Mutating a minibinder against a schistosome FERM domain-containing protein

Exposed strand edges pose a chemical problem: their backbone groups already hydrogen-bond to water, so a binder must replace those bonds while accommodating the greasy and charged side chains nearby. The site studied here, on a FERM domain-containing protein from Schistosomatidae, presented such edges beside a helix.

Target sequence: MIESSRPFIWIRFGDNKKALVNMWCSFEILINHIISVCEIDPEMTFDLCDTSGRLLGLTDAQIYQQSIQNLEGGAVYILVAIEDKPDQQVSIRPLLENIEQHYPNLTELILQNLHDKTDRFSKKKHAKKLPITPKLATSRKTKK

Starting minibinder: SLSEKIERLINKGFSEKYEVFEDEDGEVVGMALVLKKDNDIFSFVADKENFTEEFVEAQLEEFIKAQ

Co-folded model of the target and the binder:
């Protein structure tokens, strides 16, 4: 018997692209799958952001289970890059083109939420080593 | 059957691929079916032990009904 109530989400990225992703897998597989589907640079630190500018922390193994429980099934999230700056600033860059056209004020909301959280930024030693590599097994099109 | 459902989607303009996820030892730990049409991507990912023919057929059947 298959329970079809498992959450799925939409990820917005690139040139008006969107990907539906279900969450029926381990942390390592999910993160590598998102990298593959969204064509993210494997060296890039990324996260998902809701439409209120709140980062999920989805790629942090310490809070992954909490982040999954907080997901809303069917909701839209925006792919963002996280870039550390030398002067204690964190730069969050949406990876969706024309972000202000699609989500006005989202960049401002992200900055506001980061400002509220900077007191707890000094966490380290979170696991990020995911030695799982996606490989293309098959690709099928009509034989004609 | 699973092949028939996939063929119907391909005839409607979807492309289809399967991805395999391997650990450092080359062991398969997960799989995904990825469907793409236009700017939309639909993926059904699971751990290896959960990526069965029944899982894929159920996901495709639900997906087809939502179209």

All structures and effects on binding were computed with a model, not measured. Each variant added one mutation to the running best.

1. Binder Phe21, on the first strand, was changed to Tyr. Its ring had rested against target Ile29, Asn32, His33, Ile132 and Pro134. For this variant, predicted association was favored over the starting design. Tyrosine kept those contacts and added a hydrogen bond to target His33, suggesting that the spot suited an aromatic ring with a polar tip. The mutation was carried forward.

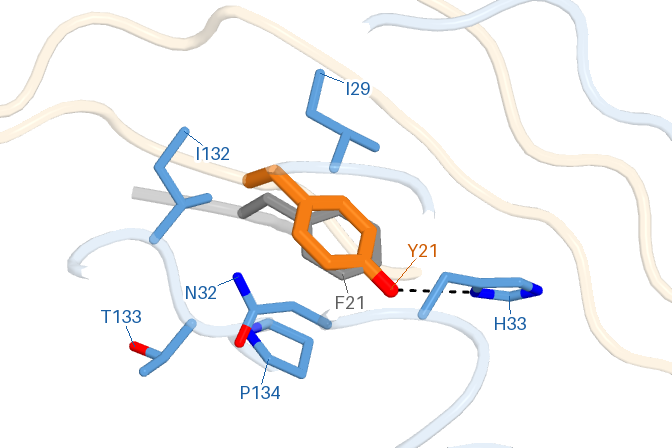
Binder Phe21 (gray) to Tyr (orange), with target Ile29, Asn32, His33, Ile132 and Pro134 in blue. These views use one predicted model apiece and draw its polar contacts as dashes; the text counts only contacts that most of the models share.

2. Consider binder Phe55 to Asp, on the second helix, where the ring had touched target Ile2 and Trp24. It was predicted to help binding. Aspartate formed a salt bridge with target Arg6 instead, and binder Asp47 gained contacts with target Ser26. Pairing with a nearby positive charge may have been worth more than the hydrophobic contact. Asp55 joined Tyr21 in the running best.

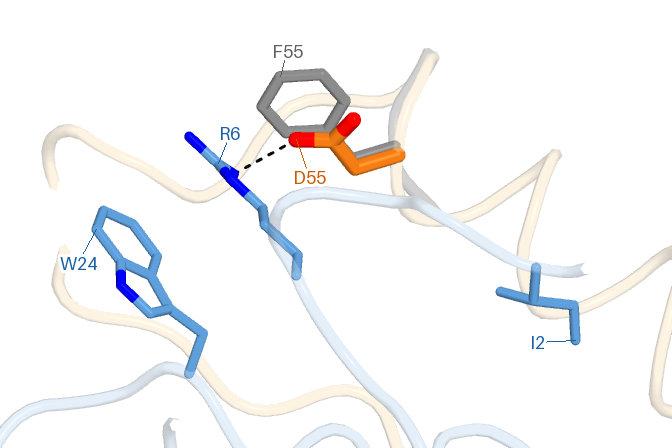
Binder Phe55 to Asp, with target Ile2, Arg6 and Trp24.

3. Binder Ser43, on the third strand, became Leu. Serine had hydrogen-bonded to target His33 and paired its backbone with target Leu20. The computed call: worse. Leucine touched target Val21, His33 and Val37 but lost the histidine hydrogen bond, and distant bonds to target Arg140 also disappeared. A small hydroxyl probably fitted better than hydrocarbon bulk, and serine stayed.

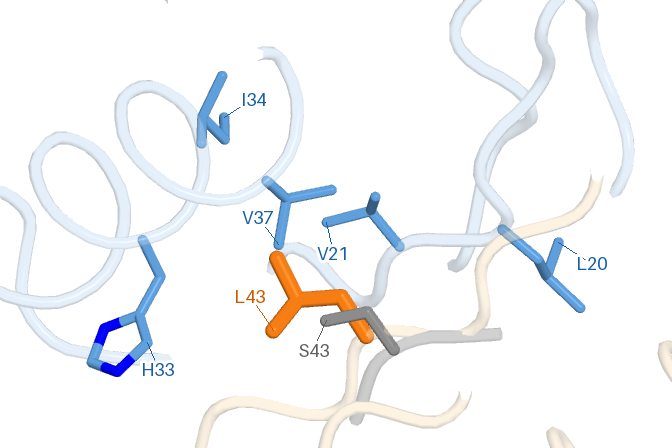
Binder Ser43 to Leu, with target Leu20, Val21, His33 and Val37.

4. Binder Ala66, which lay against target Trp10 from the end of the second helix, became Val. Binding was expected to stay level with the running best. Valine met the same tryptophan and nothing new, so its extra carbons apparently added little. Alanine was kept.

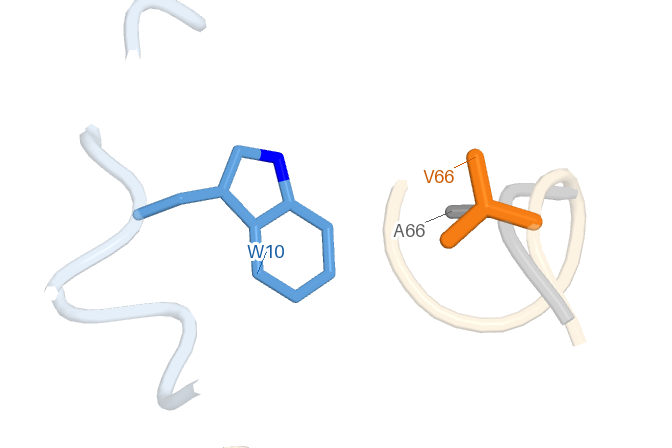
Binder Ala66 to Val, with target Trp10.

5. Binder Lys12, a first-helix residue with no lasting target contact, became Ile. Modelled association was on par with the running best. Isoleucine found no partner either, which likely explained why losing the charge mattered so little. The mutation was not adopted.

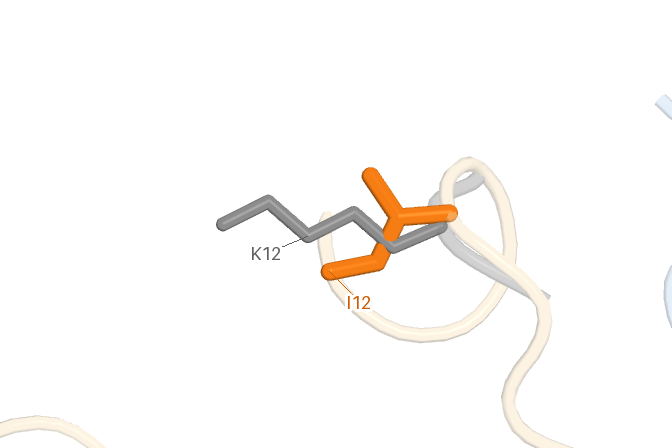
Binder Lys12 to Ile, with no target residue near enough to draw.

6. Take binder Lys36 to Tyr, on the second strand. Lysine had formed a salt bridge with target Glu39 while sitting near the like charge of target Lys17. The mutation left predicted binding about unchanged. Tyrosine made no persistent contact, so removing an attraction and a repulsion together may have cancelled out. Lysine remained.

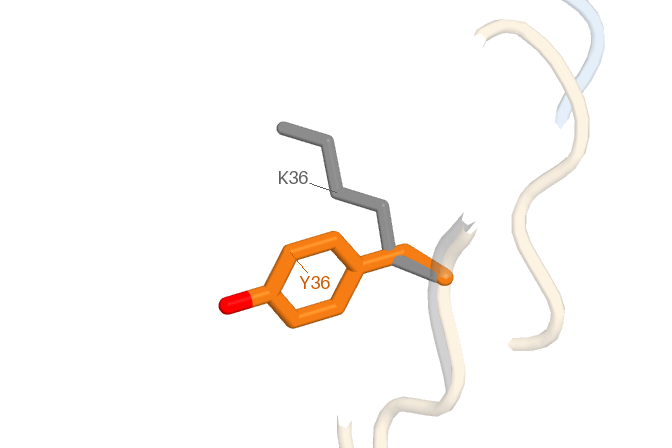
Binder Lys36 to Tyr, with the old binder overlaid on the new pose and no target residue near enough to draw.

7. Binder Ile41, on the third strand, became Tyr. Isoleucine had touched target Phe13, Ala19 and Val37, with backbone bonds to target Lys18 and Leu20. The predicted call: no real difference. Tyrosine preserved those bonds and traded target Val37 for Lys17 and Lys18. Strand pairing seemed to matter more than side-chain shape, and isoleucine stayed.

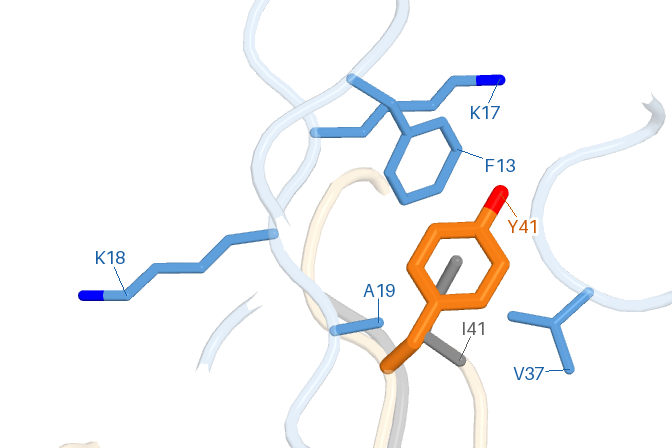
Binder Ile41 to Tyr, with target Phe13, Lys17, Lys18, Ala19 and Val37.

8. Binder Glu16, on the first strand, became Leu. Glutamate had held target Arg140 through a salt bridge and backbone pairing, and had also hydrogen-bonded to target Ser139. Binding was expected to decrease relative to the running best. Leucine had no stable partner, the pose shifted, and binder Glu7 lost its own bridge to the arginine. The negative charge probably helped anchor this end of the strand, and Glu16 was retained.

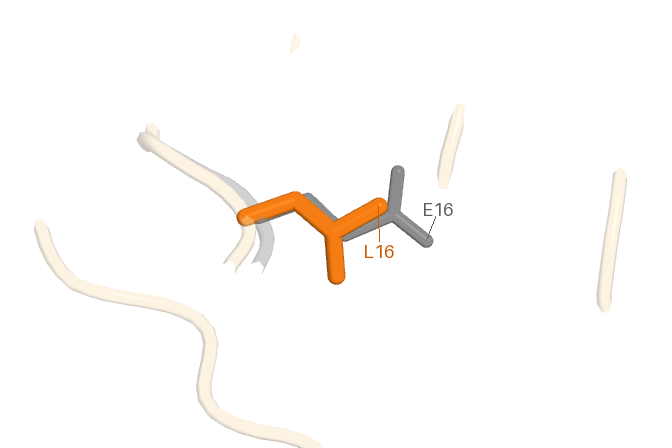
Binder Glu16 to Leu, with the old binder overlaid on the new pose and no target residue within drawing range.

9. Binder Asp47, on the third strand, became Ser. Aspartate had hydrogen-bonded to both the backbone and side chain of target Ser26. Predicted association was disfavored relative to the running best. Serine only grazed target Trp24, Cys25 and Ile29, and the bridge from binder Asp55 to target Arg6 was lost. A short hydroxyl presumably could not replace the carboxylate's bonds, so aspartate stayed.

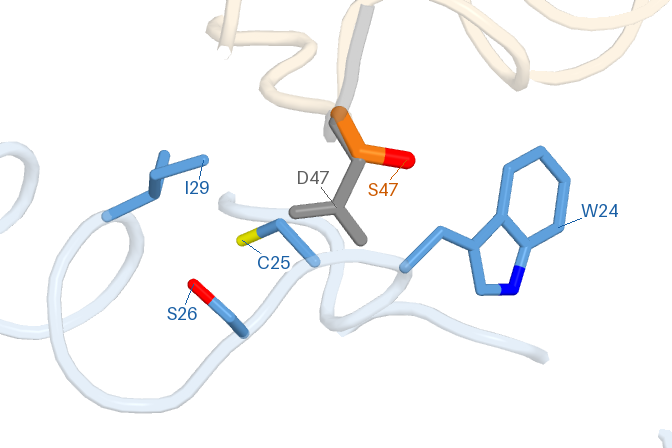
Binder Asp47 to Ser, with target Trp24, Cys25, Ser26 and Ile29.

10. Consider binder Val45 to Pro, on the third strand. Valine had touched target Cys25 and His33, and its backbone had bonded to target Asn22. The mutation was predicted to help binding. Proline kept that bond and nestled against target Val21, Asn22 and His33, while binder Ser43 gained backbone pairing with the same asparagine. Proline often disrupts strands, but here its ring may have fixed a suitable backbone shape. Pro45 was carried forward with Tyr21 and Asp55.

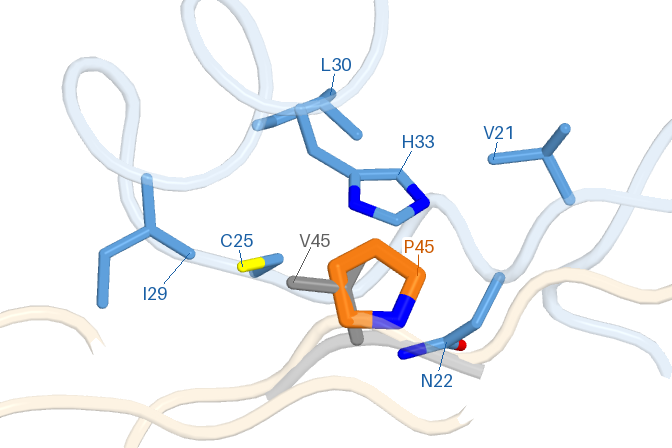
Binder Val45 to Pro, with target Val21, Asn22, Cys25 and His33.

11. Binder Val20, whose backbone paired the first strand with target Lys135, became Leu. Binding was expected to hold level with the running best. Leucine kept the pairing and reached target Ala137, a contact apparently too minor to matter. Valine was kept.

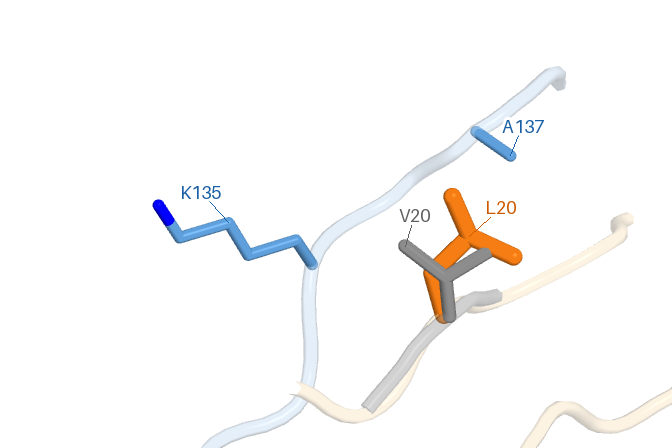
Binder Val20 to Leu, with target Lys135 and Ala137.

12. Binder Phe42, a third-strand residue that only brushed target Leu20, became Val. Modelled association was strongly disfavored relative to the running best. Valine brushed the same leucine, yet the pose moved and binder Glu7 and Glu16 lost bonds to target Arg140. The residue's own contacts did not explain this; perhaps the ring supported the binder's fold. Phenylalanine stayed.

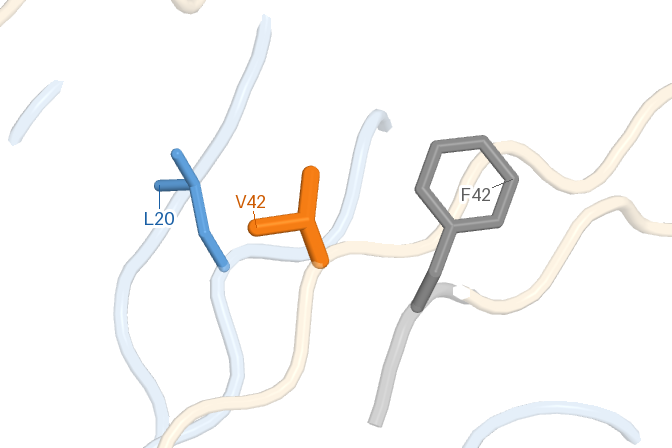
Binder Phe42 to Val, with target Leu20.

13. Binder Tyr18, on the first strand, became Val. Its backbone had paired with target Ala137 and Thr138. For this variant, predicted association was on par with the running best. Valine maintained the pairing, suggesting that the aromatic ring contributed little. The mutation was set aside.

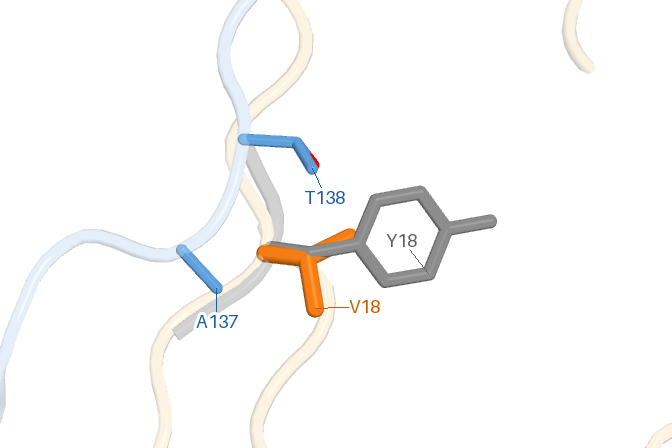
Binder Tyr18 to Val, with target Ala137 and Thr138.

14. Take binder Gly13 to Gln, in the loop after the first helix, where glycine had skimmed target Thr142 and Lys143. It hurt predicted binding severely. Glutamine found no lasting partner, and binder Glu16 and Tyr18 lost backbone bonds to target Arg140 and Thr138, respectively. The loop may have needed glycine's flexibility or small size to position the adjoining strand. Glycine was retained.

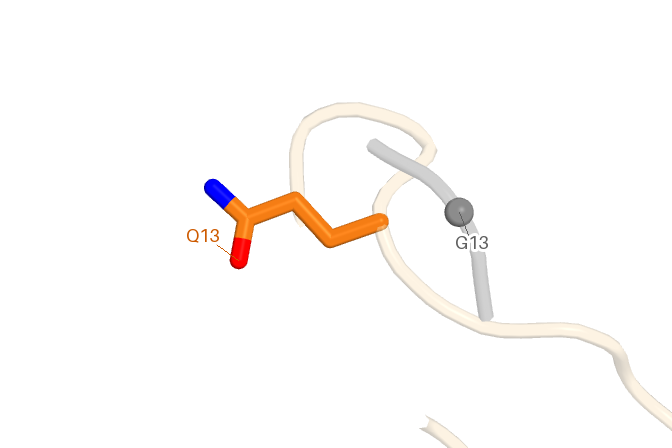
Binder Gly13 to Gln, with the old binder overlaid on the new pose and no target residue close enough to show.

15. Binder Tyr18, still backbone-paired with target Ala137 and Thr138, became Ser. The computed call: no real difference. Serine made only glancing contact with target Lys135 and Leu136, while binder Ile10 reached target Lys141. The ring again seemed dispensable, though the contacts did not explain why losing the local pairing cost so little. Tyrosine stayed.

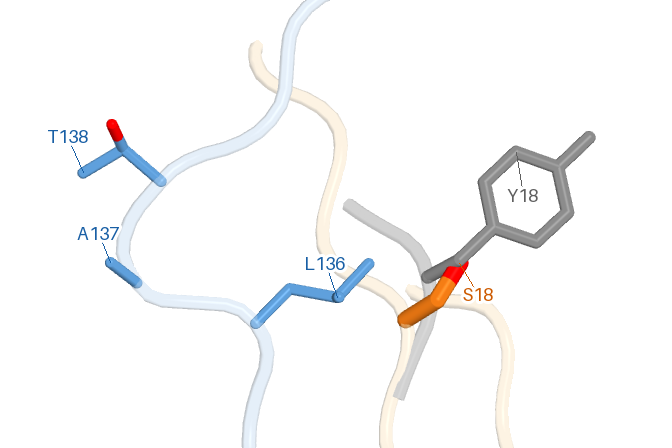
Binder Tyr18 to Ser, with target Leu136, Ala137 and Thr138.

16. Binder Val29, on the second strand and in faint contact with target Ile29 and Ile132, became Leu. Binding was expected to stay level with the running best. Leucine touched the same pair just as lightly, and binder Glu24 lost contact with target Pro131. The position was probably too peripheral to reward an extra carbon, and valine remained.

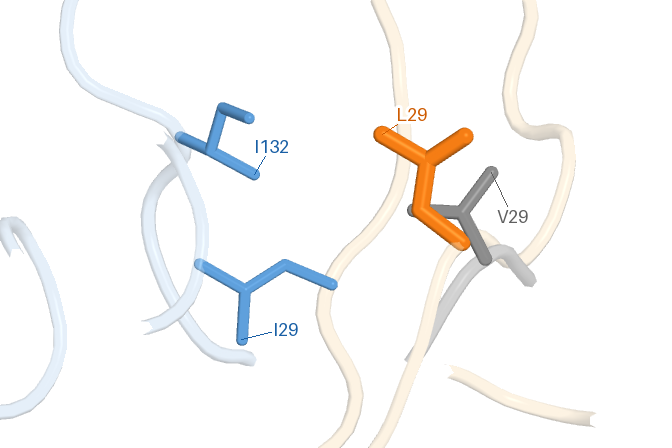
Binder Val29 to Leu, with target Ile29 and Ile132.

17. Binder Gly13, the loop residue just within reach of target Thr142 and Lys143, became Ala. Predicted association was heavily disfavored relative to the running best. Alanine made no stable contact, and binder Glu7 and Glu16 lost bonds to target Arg140. Since even a methyl group was costly, the loop likely required a backbone geometry that glycine adopts most easily. Glycine stayed.

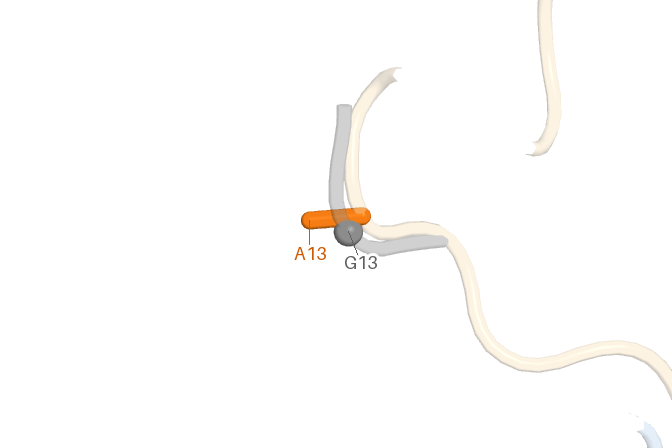
Binder Gly13 to Ala, with the old binder overlaid on the new pose and no target residue near enough to draw.

18. Consider binder Ile41 to Val, where the third strand had met target Phe13, Ala19 and Val37. It did not appreciably change predicted binding. Of those neighbors valine kept only Ala19, but its backbone bonds to target Lys18 and Leu20 held, and binder Asp40 gained a salt bridge to that lysine. As with tyrosine, preserved pairing probably explained the tolerance. Isoleucine was kept.

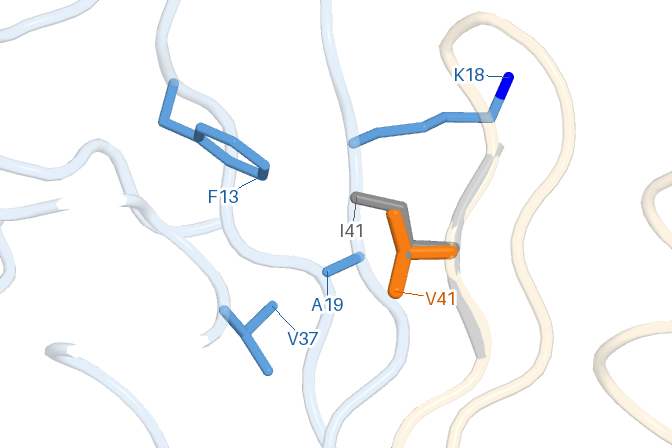
Binder Ile41 to Val, with target Phe13, Lys18, Ala19 and Val37.

The overall best design combined Phe21 to Tyr, Phe55 to Asp and Val45 to Pro. It was predicted to bind far better than the starting design, and its interface was modelled with confidence.

Final minibinder: SLSEKIERLINKGFSEKYEVYEDEDGEVVGMALVLKKDNDIFSFPADKENFTEEDVEAQLEEFIKAQ

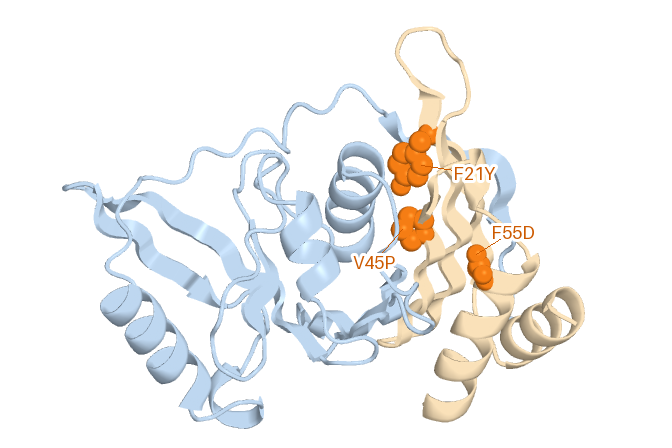
The whole final complex, with the target pale blue, the binder pale orange and the side chains that differ from the start as orange spheres.

The predictions favored a binder that paired with two target strands: its first strand along target Lys135 to Arg140, and its third along target Lys18 to Asn22. Around target His33, they favored a hydrogen-bonding aromatic at binder position 21, a small hydroxyl at 43 and proline at 45. Acidic side chains were preferred at binder position 16, facing target Arg140, and at 47, facing target Ser26. Aspartate was also preferred to phenylalanine at binder position 55, although in the final model the bridge to target Arg6 came from binder Glu62.

The substitutions tried at binder positions 12, 18, 20, 29, 36, 41 and 66 made little predicted difference, so extra hydrophobic bulk alone offered no clear gain. The predictions argued against removing the polar contacts of binder Glu16, Ser43 and Asp47, and most strongly against adding a side chain at binder Gly13 or shrinking binder Phe42, even though both made scant contact with the target.